The starting design is a nanobody modelled against a putative zinc ribbon domain-containing protein from Methanomicrobiaceae, possibly a single domain of it. All structures and outcomes here are computed, and none has been measured.

Target: MNEQNEELFCQSCGIRIKSSDEQGTEKDGSKSPHYCSYCYMRGEFLQADITVNEMIELSAVKANKINVMPYDEAKKLNSVVIPGLKRWRE

Starting nanobody: EVQLQASGGGLVQPGGSLRLSCAASGITFSINVVSWYRQAPGKQREVVATINSDDIIVYQDSVEGRFTISRDMAKNTVYLQMNSLKPEDTAVYFCNALRLGDRPISYWGQGTQVTVSS

Folding the sequences together gives this model.
Amino acid sequence: MNEQNEELFCQSCGIRIKSSDEQGTEKDGSKSPHYCSYCYMRGEFLQADITVNEMIELSAVKANKINVMPYDEAKKLNSVVIPGLKRWRE
Amino acid sequence: EVQLQASGGGLVQPGGSLRLSCAASGITFSINVVSWYRQAPGKQREVVATINSDDIIVYQDSVEGRFTISRDMAKNTVYLQMNSLKPEDTAVYFCNALRLGDRPISYWGQGTQVTVSS
């Protein structure tokens, strides 16, 4: 059980959160259990006005830039994942 | 404890078919996104098919029309039907489940080998 097959991922953009440094923060400064630092700091979304479709694109661009996944592959995956994440479900 | 069991791999000639299964315990596929990935030796792992909780499906371009992902909720199992197999489909295939909700978690199954060779 020491090799974890379980990973946190951001409920706004879908990236993996690999360390506490990548966690966002709540208003009181505590680490967010749901969101990464690129999306959420001090209890607020950093890009509060974007649409889910814009986030699908933005997250795919980032995944490609950091060599996690090619853009087209990431965009397809994001299109079926991101709408279901906590930030984007009512 | 969540466990994913991938099975159904094997050796098949070009043009043949295989059906892979990913059976889950400890998690319900009704609230998850399930993907099939594959990895050939020396290559980066790539996603080939994904189905979400609303049964919306996406495929990698190279497999679309040949592969079909489906879900059997009663058996808590996701399938990948692979038709018209080509040598380039040779890889270890893995299933991945994303549990959405309050504590989002990604789970990986053990891989199953698919070899397409004459």

Numbering runs sequentially along each chain, without an antibody scheme. The nanobody's CDR1, CDR2 and nearby framework rest against a helical stretch of the target, from Glu73 to Val81. Its CDR3 runs along the target's Glu6–Leu8 strand and reaches Phe9 just beyond. Each trial makes swaps in the incumbent, the best design so far.

Trial 1. What does V58P/L98P/R103Y do across CDR2 and CDR3?

Result: Predicted affinity falls sharply, and no reliable pose emerges. In the incumbent, Val58 rests on the target's Lys76 and Val80, Leu98 on its Phe9 and Val81, and Arg103 only grazes the target. Prolines may distort the binder's strands, but the swaps cannot be judged separately.

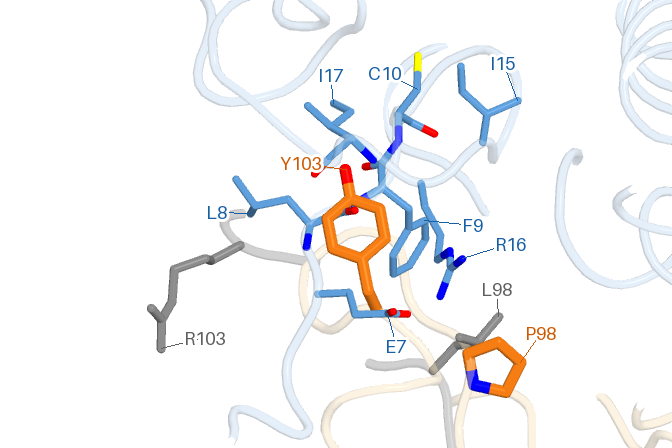
L98P and R103Y are overlaid on the earlier pose near target Glu7, Phe9 and Arg16, with old side chains gray, new ones orange and target residues blue. Dashes in these pictures mark polar contacts in a single prediction; the discussion ignores those that don't recur across predictions.

Trial 2. How does D102G in CDR3 fare?

Result: Predicted affinity increases, and this becomes the incumbent. Asp102 makes a backbone hydrogen bond to the target's His34, whereas Gly102 has no lasting contact. However, the binder's Leu100 gains a backbone hydrogen bond to target Arg89, and its Trp108 settles against target Asn5. Glycine's flexibility may let the loop seat better.

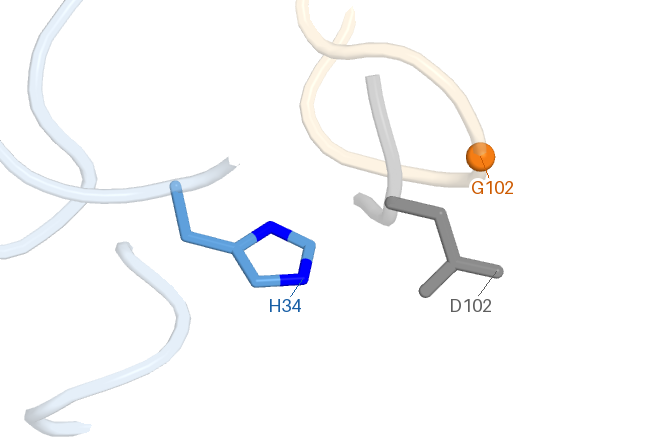
D102G is shown with target His34.

Trial 3. What follows from T50M/N52W/S106Y in CDR2 and CDR3?

Result: The variant is a much poorer predicted binder, with no dependable pose. The incumbent's Thr50 lies against target Leu77 and Val80, Asn52 hydrogen-bonds to the Val80 backbone, and Ser106 pairs backbones with target Glu7. Every replacement is larger, so crowding is plausible, though its source is unclear.

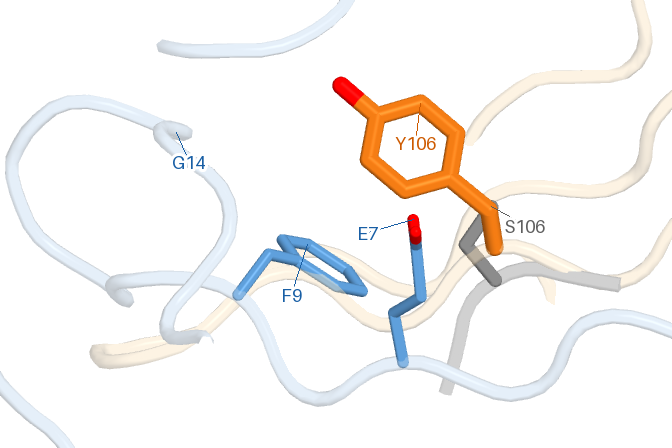
S106Y is overlaid on the earlier pose beside target Glu7, Phe9 and Gly14.

Trial 4. What happens with V58D in CDR2?

Result: Predicted affinity decreases steeply, and the pose becomes uncertain. Aspartate might seem a partner for the target's Lys76, but Val58 also covers target Val80. Burying a charge against that nonpolar surface probably costs more than any attraction repays.

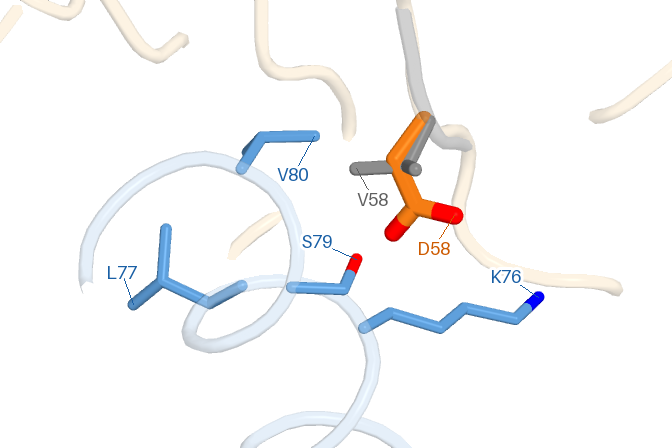
V58D is overlaid on the earlier pose near target Lys76, Leu77, Ser79 and Val80.

Trial 5. How does L98S in CDR3 compare?

Result: Predicted affinity falls a long way, leaving no trustworthy pose. Leu98 bridges the target's Phe9 and Val81, which come from distant parts of its chain. Short, polar serine probably leaves that hydrophobic junction unfilled.

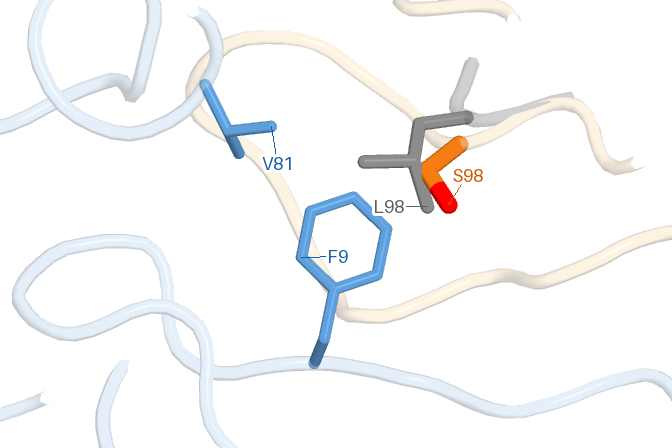
L98S is overlaid on the earlier pose with target Phe9 and Val81.

Trial 6. What is the effect of S106H in CDR3?

Result: This is a far poorer predicted binder, and its placement is unresolved. Ser106 holds the target's Glu7 backbone to backbone, which histidine could in principle also do. Its ring may not fit so near the strand, as may be true of tyrosine in trial 3.

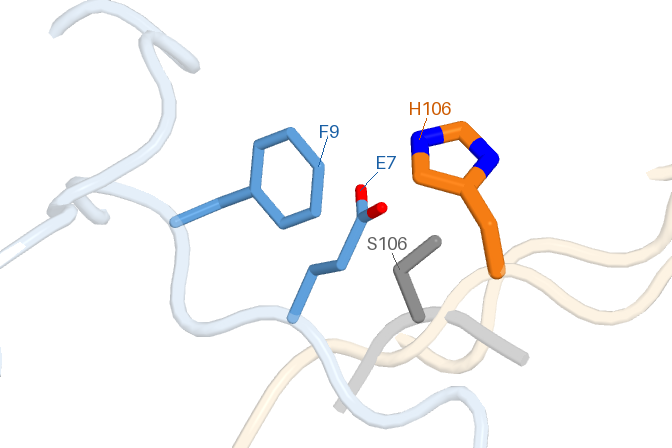
S106H is shown with target Glu7 and Phe9.

Trial 7. Where does V58A/L98T/L100I, in CDR2 and CDR3, leave the design?

Result: Predicted affinity drops heavily, without a credible pose. The swaps shrink Val58 and Leu98 and reshape Leu100, which in the incumbent touches target Phe9 and Gly84. Lost hydrophobic packing would fit the earlier results at 58 and 98, but no swap is isolated here.

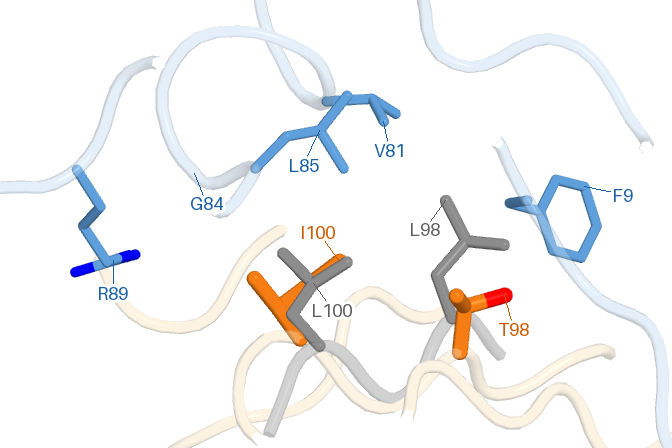
L100I and L98T are shown with target Phe9, Val81, Gly84, Leu85 and Arg89.

Trial 8. What does P104W do in CDR3?

Result: Predicted affinity decreases greatly, and no pose is well supported. Pro104 nestles against the target's Phe9 and Gln11. Tryptophan offers more nonpolar surface, but probably needs more room than this spot allows.

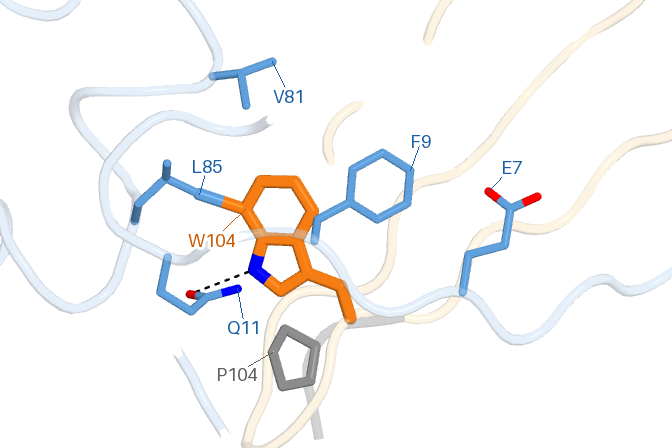
P104W is shown among target Glu7, Phe9, Gln11, Val81 and Leu85.

Trial 9. And P104R at the same position?

Result: It makes a much poorer predicted binder, again without a settled pose. Arginine replaces proline's compact contact with target Phe9 and Gln11 with a long, charged chain. Since it differs chemically from tryptophan, bulk is the likely shared problem.

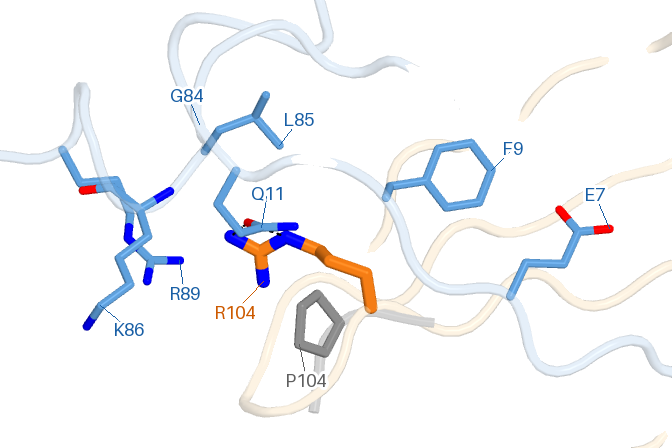
P104R is shown near target Glu7, Phe9, Gln11 and Arg89.

Trial 10. How does N52Q in CDR2 fare?

Result: Predicted affinity falls steeply, and the binder has no clear placement. Asn52 both touches the target's Val80 and hydrogen-bonds to its backbone. Glutamine keeps the amide but adds a methylene, so the site appears sensitive to length.

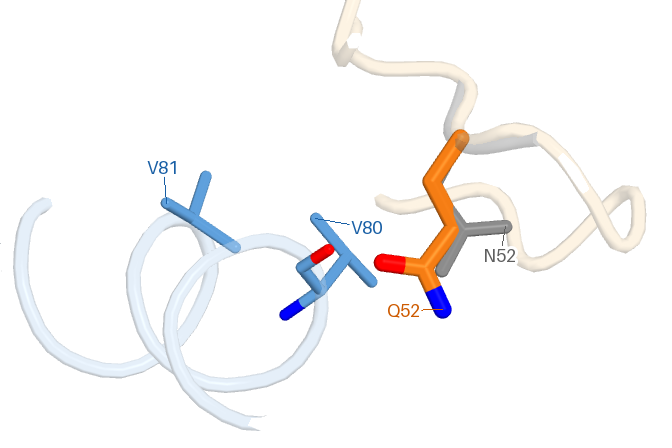
N52Q is overlaid on the earlier pose beside target Val80 and Val81.

Trial 11. What comes of P104G in CDR3?

Result: Predicted affinity rises, and the swap joins D102G in the incumbent. Proline's packing on target Phe9 and Gln11 gives way to a backbone-to-backbone hydrogen bond with Phe9, while the binder's Gly102 gains a backbone bond to Gln11. Proline has no backbone NH to donate. Tryptophan and arginine do, but glycine presumably supplies one without obstructing the approach.

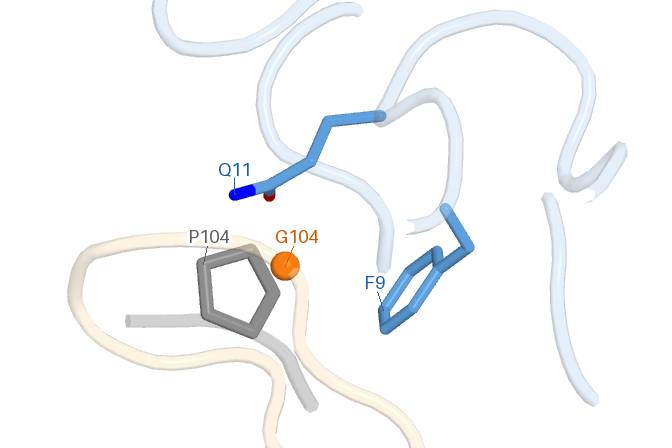
P104G is shown with target Phe9 and Gln11.

Trial 12. What does F29D/R103P/Y107Q do across CDR1 and CDR3?

Result: This is a better predicted binder, and all three swaps carry forward. Position 29 has no stable target contact before or after, 103 still only brushes the target, and Gln107 lies against target Glu6 as tyrosine did.

The main changes are elsewhere. The binder's Arg99 forms a salt bridge with target Glu6, and its Ser106 meets target Arg16. Meanwhile, Asn52 loses its packing on target Val80, and Leu100 loses target Gly84 and Arg89. CDR3 may have resettled, but no single swap can be credited.

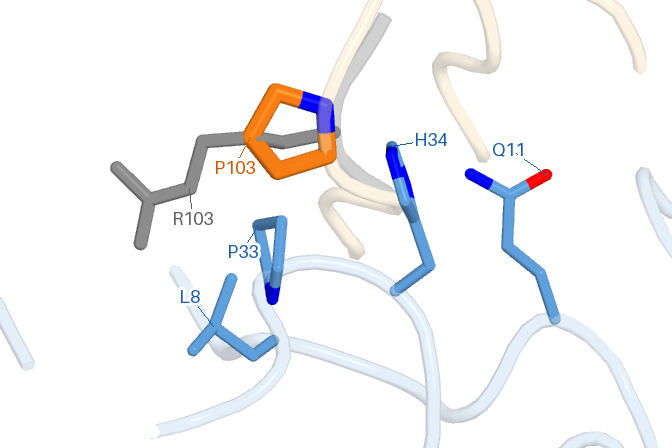
R103P is shown with target Leu8, Gln11, Pro33 and His34.

Trial 13. How does T50A/R99Y/G104S, in CDR2 and CDR3, compare?

Result: Predicted affinity decreases sharply. Ala50 scarcely reaches target Leu77 and Val80, which threonine covers, and Tyr99 gives up the salt bridge to target Glu6 for a glancing touch on Gln11. Ser104 keeps the backbone bond to target Phe9 and adds a hydrogen bond and packing with Gln11.

The binder's Gln44, Leu100 and Gly102 also lose contacts, and its Glu1 nears the like-charged target Glu6. The losses seem to outweigh the gains, though the blame cannot be divided.

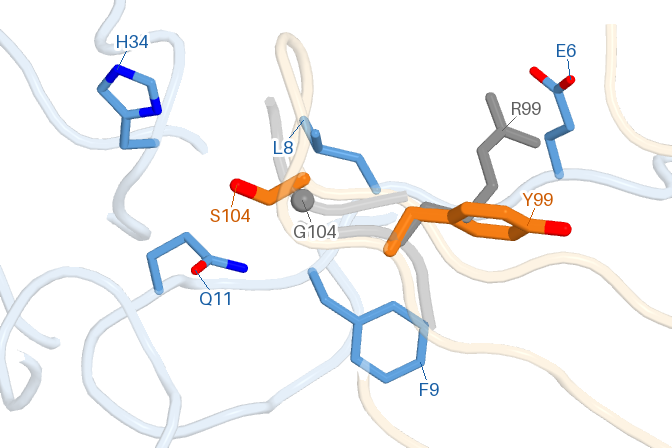
G104S and R99Y are shown with target Glu6, Leu8, Phe9, Gln11 and His34.

Trial 14. What happens with V33M in CDR1?

Result: The design is a far poorer predicted binder, with no convincing pose. Val33 sits against the target's Val81. Methionine is also nonpolar, so its greater length or lack of branching is the likelier trouble.

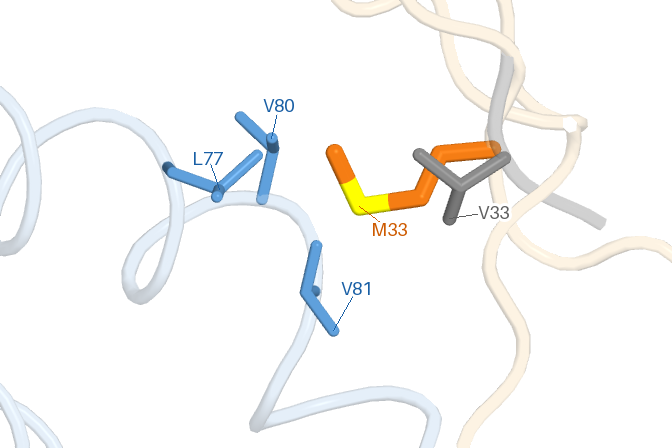
V33M is overlaid on the earlier pose near target Leu77, Val80 and Val81.

Trial 15. What is the effect of S106G in CDR3?

Result: Predicted affinity falls substantially. Glycine keeps the backbone pairing with target Glu7 but loses serine's hydrogen bond and packing with target Arg16. That loss may contribute, as may a looser backbone. Taken with histidine and tyrosine, this suggests the position needs a side chain, but a small one.

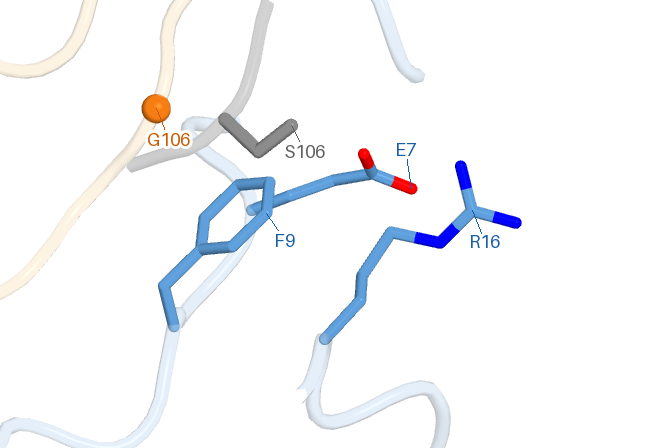
S106G is shown with target Glu7, Phe9 and Arg16.

Trial 16. What follows from I56F in CDR2?

Result: Predicted affinity is essentially unchanged, and the incumbent stays. Ile56 rests on target Val80, which phenylalanine only skims, so this contact seems dispensable. The binder's Ser106 also loses its contacts with target Arg16 at no evident cost, so their loss alone is unlikely to explain trial 15.

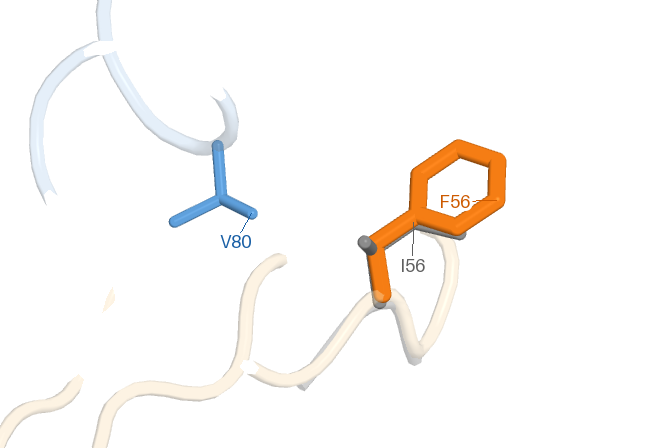
I56F is shown with target Val80.

The best design overall comes from trial 12 and carries F29D/D102G/R103P/P104G/Y107Q. It is a much better predicted binder than the start, and its interface is modelled with confidence.

Final nanobody: EVQLQASGGGLVQPGGSLRLSCAASGITDSINVVSWYRQAPGKQREVVATINSDDIIVYQDSVEGRFTISRDMAKNTVYLQMNSLKPEDTAVYFCNALRLGGPGISQWGQGTQVTVSS

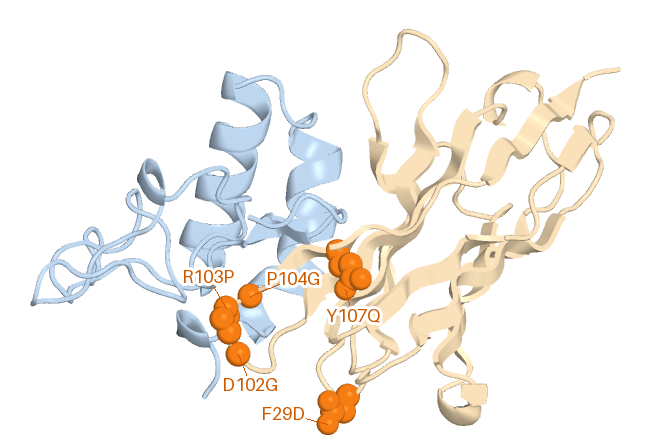
The final complex shows the target in pale blue and the binder in pale orange, with side chains that differ from the start as orange spheres.

On the target's helix, the predictions favor closely fitted side chains: the binder's Val33 against Val81, Val58 and probably Thr50 against Val80, and Asn52 bonding to the Val80 backbone. Binder Leu98 should stay hydrophobic and large enough to span target Phe9 and Val81. The binder's Asp61 salt bridge to target Lys76 persists but is untested.

Along the target's strand, they favor a close approach by CDR3, with glycine at 102 and 104 and serine at 106. Backbone hydrogen bonds there reach target Gln11, Phe9 and Glu7, and the binder's Arg99 probably helps by pairing with target Glu6. They disfavor bulk at binder positions 104 and 106, glycine at 106, longer side chains at 33 and 52, a negative charge at 58 and a small polar residue at 98.